# Shaping a minibinder for tRNA-(Guanine-N1)-methyltransferase

The target was bacterial tRNA-(Guanine-N1)-methyltransferase.

Target sequence: MIPAYPLGVHILLARVDDSVYALSGKCIHMACPLYMGILKGDILTCPCHDWQYNIRTGEFLDAAELILEKYKLKSENGKLYILLTKEEPK

Starting minibinder: NKRELFVELYYDEKTGVVIFIAIEDDRLIIEIYNKNGNGLPIIVDAANLSEEEIEEIIEEAYKIAEKFQ

Backbone model:
Amino acid sequence: MIPAYPLGVHILLARVDDSVYALSGKCIHMACPLYMGILKGDILTCPCHDWQYNIRTGEFLDAAELILEKYKLKSENGKLYILLTKEEPK
Amino acid sequence: NKRELFVELYYDEKTGVVIFIAIEDDRLIIEIYNKNGNGLPIIVDAANLSEEEIEEIIEEAYKIAEKFQ
Repeated sequence: MIPAYPLGVHILLARVDDSVYALSGKCIHMACPLYMGILKGDILTCPCHDWQYNIRTGEFLDAAELILEKYKLKSENGKLYILLTKEEPK
Repeated sequence: NKRELFVELYYDEKTGVVIFIAIEDDRLIIEIYNKNGNGLPIIVDAANLSEEEIEEIIEEAYKIAEKFQ
């Protein structure tokens, strides 16, 4: 798992099998850095309070309505792109 | 007021380094990250750069990233 901050957006990059996933880098509970946790199979465990997420969907396992933000990835001409949303002042 | 941006991403699986490449407001923004949470920003004024010059800068950034593990 790799933490990254492209254009100030805190993300977590993880490869599971042959797929790359991009999620919010901060746990929903207390904003702990998720890259310091454990990824086992599809289950990402936060290091602070053991909140568990599905890495493919971002869903919190105990309450699926709580979802880590998931960033879209696309492949074009052999290159990989991430779709980021940036806050603009006004 | 949110703006969506496509950002080029290179994920080097051998080294675990990732590179983001974007052009925003006439700036070439390259950001290199490793699995230890270290980051290296490379920001260049691109208003007067050709596409060829931009590609050369990107290639140099790939070389820097090889050492950033």

Every structure and change in binding described here was predicted by computer, and none was measured in the lab.

## The binder's sheet and the loop facing target R15

The first design made V18T on the binder's second strand, where valine rested against target I2 and L13. Predicted affinity decreased sharply relative to the starting design, and no reliable bound arrangement emerged. Threonine is nearly the same shape as valine, so the likely problem was placing a hydroxyl between hydrophobic side chains.

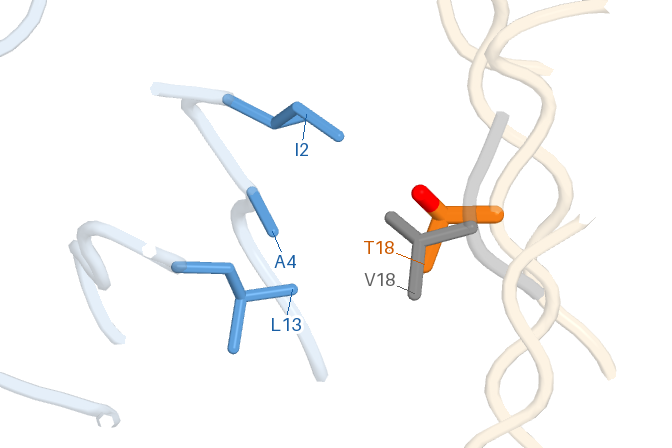
V18T beside target I2, A4 and L13, with the old side chain in gray, the new one in orange and target residues in blue. In every panel, a dashed line is a polar contact in that particular model; the discussion ignores those that don't recur across predictions.

R3Y changed a first-strand arginine that lay against target E88 and shared a backbone hydrogen bond with target K86. The predicted effect was neutral, so the starting design remained the current lead. Tyrosine kept the bond and touched target K86, E87 and E88, but the broader contact brought no clear benefit.

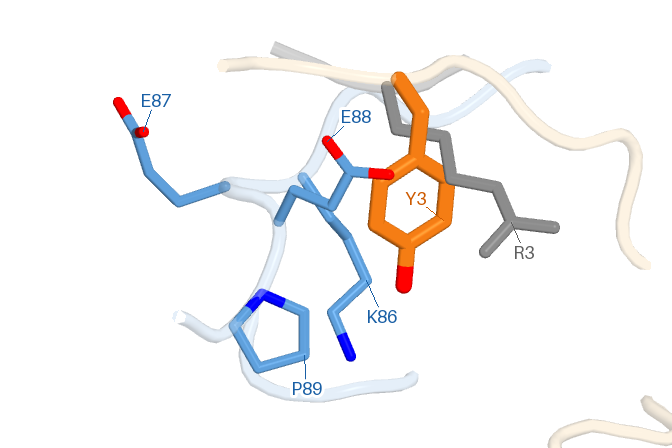
R3Y alongside target K86, E87, E88 and P89.

In the loop after the first strand, binder E13 formed a salt bridge with target R15. With E13L, predicted affinity decreased. Leucine still touched the arginine, and binder Y11 reached target V20, but these contacts apparently could not replace the attraction between opposite charges.

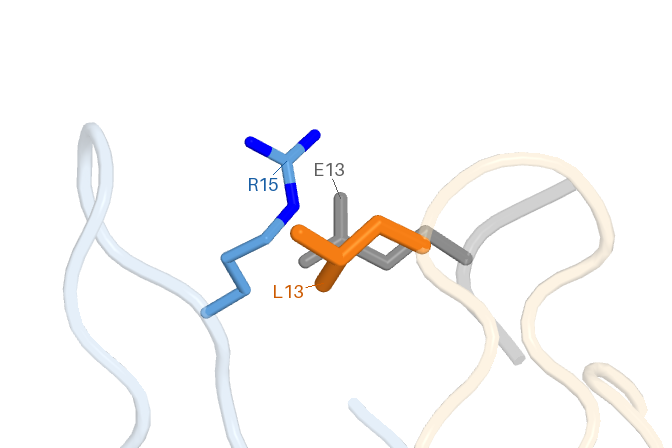
E13L facing target R15.

N1Q lengthened the binder's first residue, whose backbone hydrogen-bonded to that of target E88. Predicted affinity was essentially unchanged, and the substitution was not kept. Glutamine made the same bond, as might be expected of an interaction that uses no side-chain atoms.

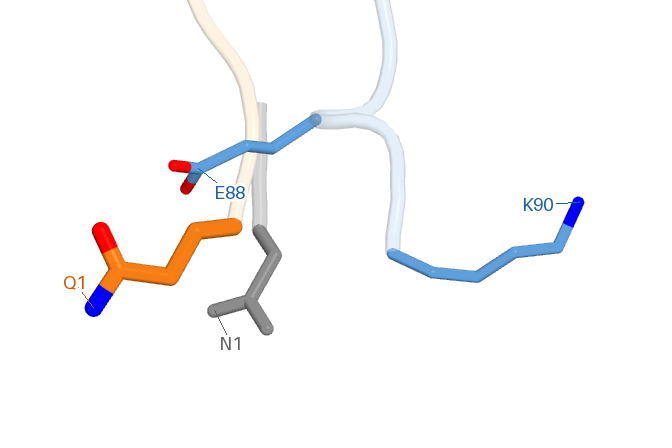
N1Q near target E88 and K90.

E8D shortened a first-strand glutamate that leaned on target Y81. The predicted effect was strongly negative, leaving the binder's placement uncertain. Since the charge was preserved, shorter reach or aspartate's poorer fit to a β-strand may have been responsible.

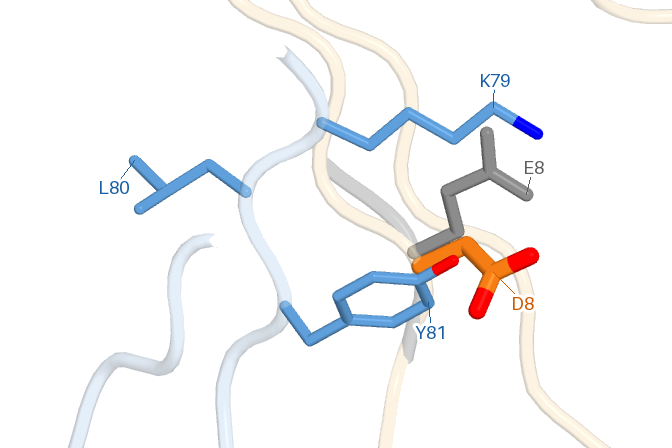
E8D next to target K79, L80 and Y81.

E13Y/E24D/G37K altered the salt-bridge partners of target R15 and K86, respectively, along with a fourth-strand glycine that grazed target P3 and Y35. Predicted affinity decreased. Binder D24 kept its bridge, K37 settled against target P3 and Y35, and binder Y11 reached target V20. Binder Y13 touched target R15 without a charge pair, a plausible cost given E13L, though this design did not isolate it.

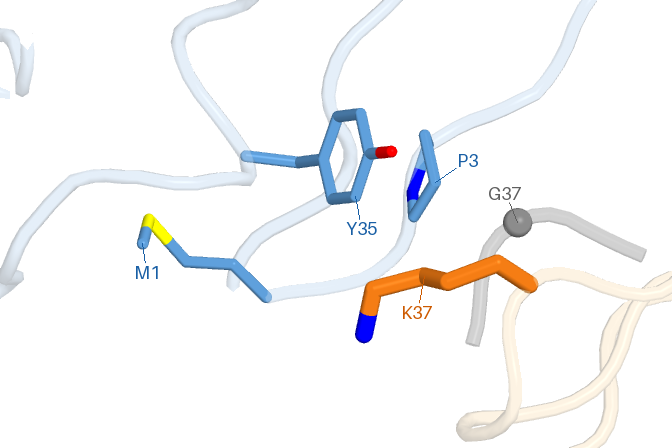
G37K with target M1, P3 and Y35.

E13P put proline in place of the loop glutamate paired with target R15, and the predicted effect was negative. Proline found no lasting target contact, binder F20 lost touch with target L13, and binder R3 sat near the similarly charged target K86. As with leucine and tyrosine, the missing salt bridge was the simplest explanation.

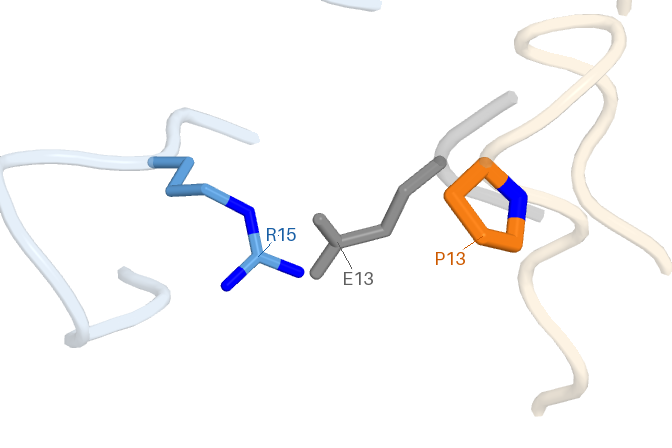
E13P opposite target R15.

## The hydrophobic center and the paired strands

L9Q/F20A/Y33E spanned three binder strands. L9 touched target L13 and L80 and bonded to the latter's backbone; binder F20 nestled among target A4, P6, I11, L13 and I82; and binder Y33 met target A4 and Y5, hydrogen-bonding to the Y5 backbone. Predicted affinity decreased steeply, with no dependable model of the complex. Removing so much nonpolar surface probably undermined the interface, although no single substitution could be blamed.

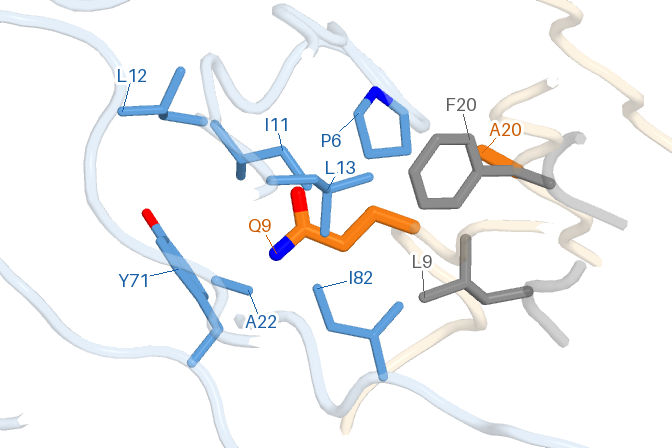
L9Q and F20A, overlaid on the earlier design's pose, near target P6, I11, L13 and I82.

F6W enlarged a first-strand ring that contacted target K74 and L83. The predicted effect was positive, and this design became the current lead. Tryptophan retained those neighbors and added target K72, L73, Y81 and I82. Its broader ring probably covered this surface more fully, outweighing any repulsion from binder E24, now close to target E88.

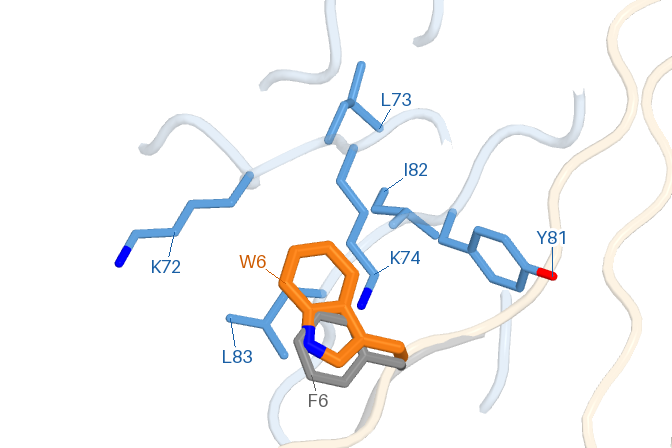
F6W among target K72, L73, K74, Y81, I82 and L83.

With W6 carried forward, the next design was N1F/E13K/F20H. Binder N1 had hydrogen-bonded to the backbones of target E88 and K90, binder E13 paired with target R15, and binder F20 filled the hydrophobic center. A large decrease in predicted affinity followed. The new phenylalanine lost target K90, the lysine had no stable partner, and the histidine touched only target A4, Y5 and P6. Binder Y11 and V18 also lost hydrophobic contacts. Charge reversal and a more polar central ring could both have contributed.

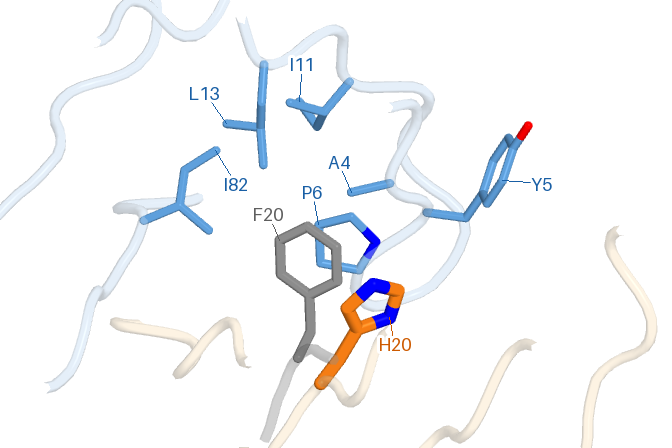
F20H amid target A4, Y5, P6, I11, L13 and I82.

E4Q/L9I changed two first-strand residues, the glutamate beside target L83 and the leucine against target L13 and L80. The predicted effect was negative. Glutamine added target T85 and isoleucine added target I82, while binder Y11 lost target L13. Isoleucine's branching may have disturbed nearby packing, but the contacts gave no clear answer.

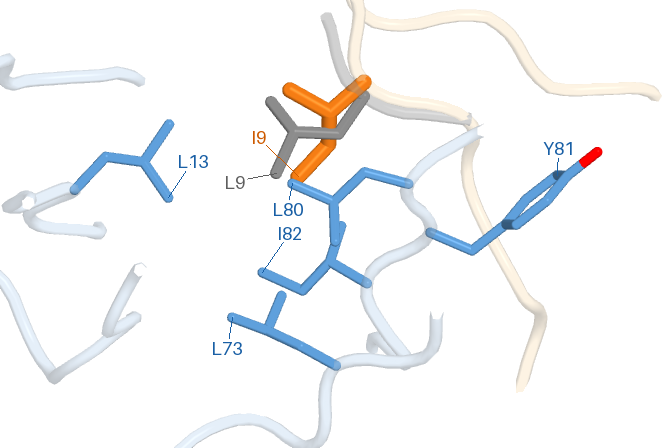
L9I beside target L13, L73, L80, Y81 and I82.

## Around target L7

E24D/E31K/N36H replaced the binder's salt-bridge partner for target K86, a third-strand glutamate that touched target P6 and hydrogen-bonded to the target L7 backbone, and a loop asparagine that skimmed target Y35. Predicted affinity decreased greatly, and the binder could not be placed reliably. E31K was a reasonable suspect, because lysine's side chain cannot accept a hydrogen bond from a backbone amide, but it was never tested alone.

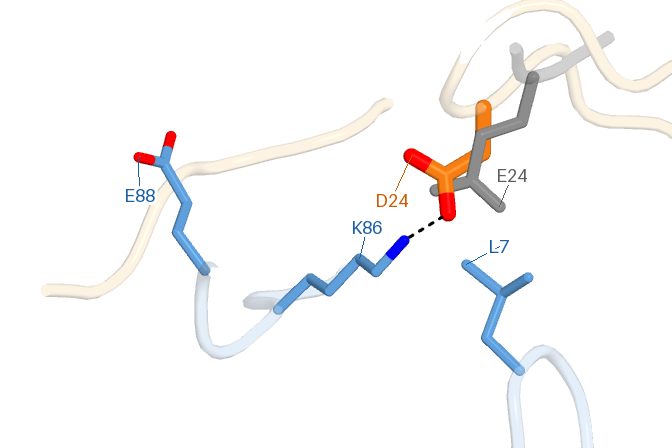
E24D near target L7, K86 and E88.

W6F/I29V shrank both the tryptophan lying across target K72–K74 and Y81–L83 and a third-strand isoleucine touching target L7. Together they had a negative predicted effect. Valine still reached target L7, but phenylalanine met only target K74 and L83. Binder L5 also lost target L7, and binder Y11 and F20 lost target L13. This fitted a preference for the larger ring, though I29V may have shared the cost.

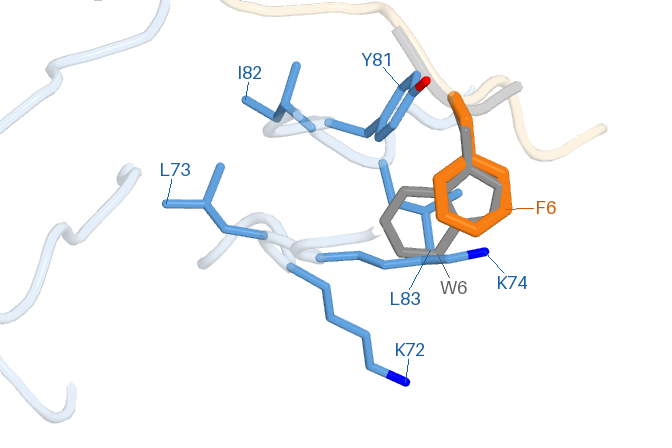
W6F against target K72–K74 and Y81–L83.

L5I/G16D changed a first-strand leucine, which touched target L7 and shared a backbone hydrogen bond with target L84, and a second-strand glycine at the fringe of target I2. Predicted affinity increased, and both substitutions joined the current lead. Isoleucine preserved the leucine's interactions and also pressed against target L84, while aspartate stayed peripheral. Closer packing and isoleucine's preference for strands could explain the gain, though a contribution from G16D could not be excluded.

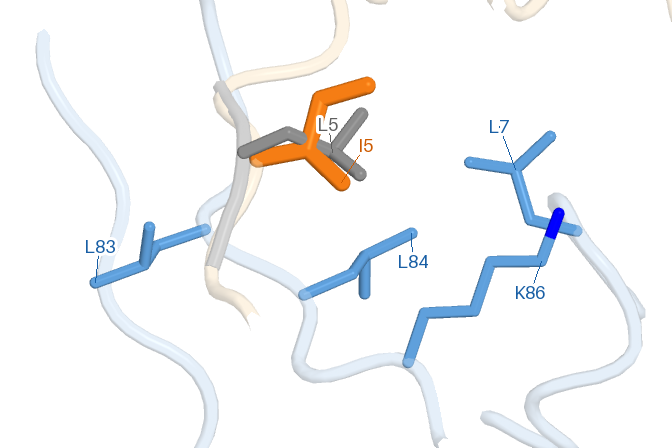
L5I with target L7, L83, L84 and K86.

## Along the binder's first strand

In the current lead, binder L9 contacted target L80 and I82, while binder loop residue K35 only brushed target M1, I2, P3 and Y35. L9I/K35V decreased predicted affinity. Isoleucine kept the same partners and backbone bond, and valine rested on target I2, so the contacts did not readily explain the result. Farther away, binder K2 lost target E87. Both designs containing L9I had fallen short, each with a companion substitution.

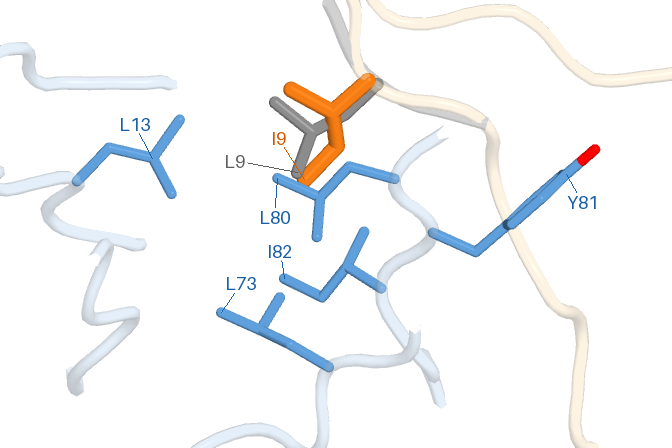
L9I among target L13, L73 and L80–I82.

K2Q/E8V/N36I replaced a lysine alongside target T85 and E87, the glutamate on target Y81, and the loop asparagine at the edge of target Y35. The predicted effect was negative. Each new residue kept its predecessor's neighbors, although binder I5 lost target L7. The cause was unclear, but this was another setback involving a shorter side chain at binder position 8.

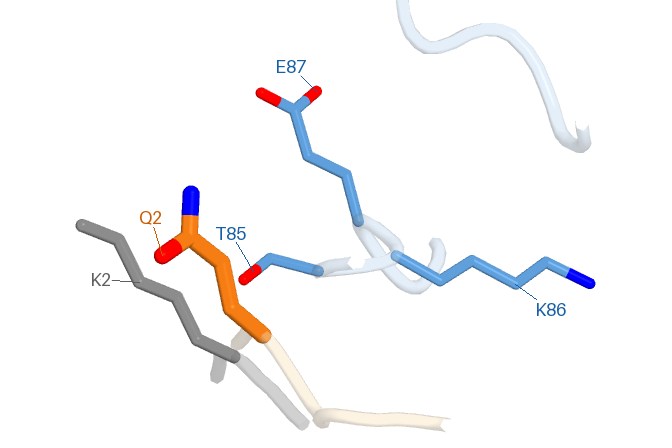
K2Q next to target T85, K86 and E87.

Y11W enlarged a ring near the end of the first strand, where tyrosine met target I2 and L13. Predicted affinity held about level, and the current lead kept its tyrosine. Tryptophan additionally reached target A14, R15 and V20, and binder D16 closed on target I2, but binder F20 lost target L13. The gains and the loss may have canceled out.

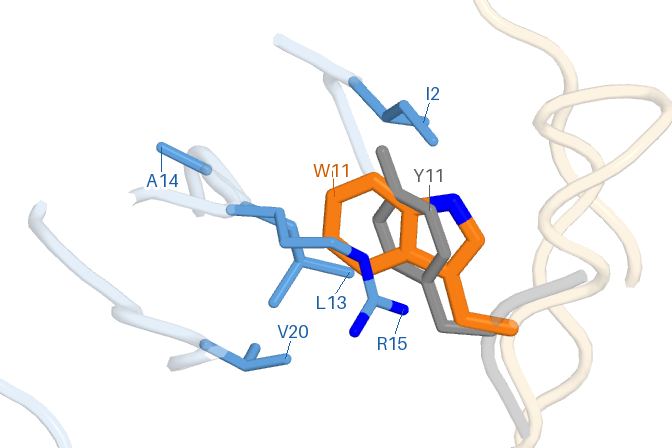
Y11W surrounded by target I2, L13, A14, R15 and V20.

K2N/R3Y/E24D changed the region facing the target's C-terminal stretch. Binder K2 had touched target T85 and E87. Binder R3 formed a salt bridge with target E88 but sat near positive target K86, while binder E24 bridged to that lysine but sat near negative target E88. Predicted affinity increased, and all three substitutions were kept.

Binder N2 touched only target T85, while binder Y3 lay along target K86, E87 and E88 with its backbone bond intact. Binder D24 kept its salt bridge without crowding target E88. Relief of these like-charge encounters may have helped, although binder R27 now approached target K86. R3Y had been neutral alone in the starting design, and E24D had appeared in unfavorable combinations, so the credit belonged to the set.

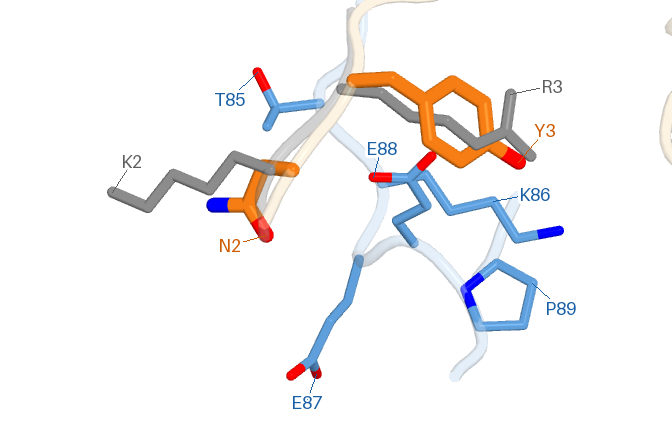
R3Y and K2N along target T85–P89.

## The whole interface

That design was the best overall. It carried K2N/R3Y/L5I/F6W/G16D/E24D, with a confidently modelled interface and a large increase in predicted affinity over the start.

Final minibinder: NNYEIWVELYYDEKTDVVIFIAIDDDRLIIEIYNKNGNGLPIIVDAANLSEEEIEEIIEEAYKIAEKFQ

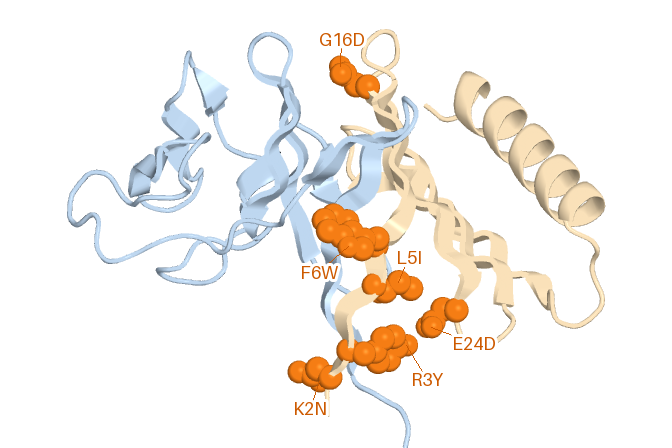
The final complex, with the target in pale blue, the binder in pale orange and side chains that differ from the start as orange spheres.

The predictions favor a binder that pairs a strand with the target, using backbone hydrogen bonds from binder positions 1, 3, 5, 7 and 9 to target E88, K86, L84, I82 and L80. On that strand, tryptophan at position 6 has the clearest support, spreading across target K72–K74 and Y81–L83. Binder E8 and L9 are best retained. Isoleucine at 5 and the trio of N2, Y3 and D24 are favored as parts of combinations.

Beside the paired strands, the predictions favor hydrophobic binder residues V18 and F20, with an aromatic ring at 11, over the patch around target L13. Polar partners complete the modelled interface: glutamate at binder position 13 for target R15, an acidic residue at binder position 24 for target K86, and binder E31 and Y33 for the backbones of target L7 and Y5.

They argue against making the hydrophobic center more polar, shortening binder E8 or removing the negative charge at 13, and more tentatively against isoleucine at 9 or lysine at 31. Extra contacts alone are a poor guide, since several substitutions touched more of the target without raising predicted affinity.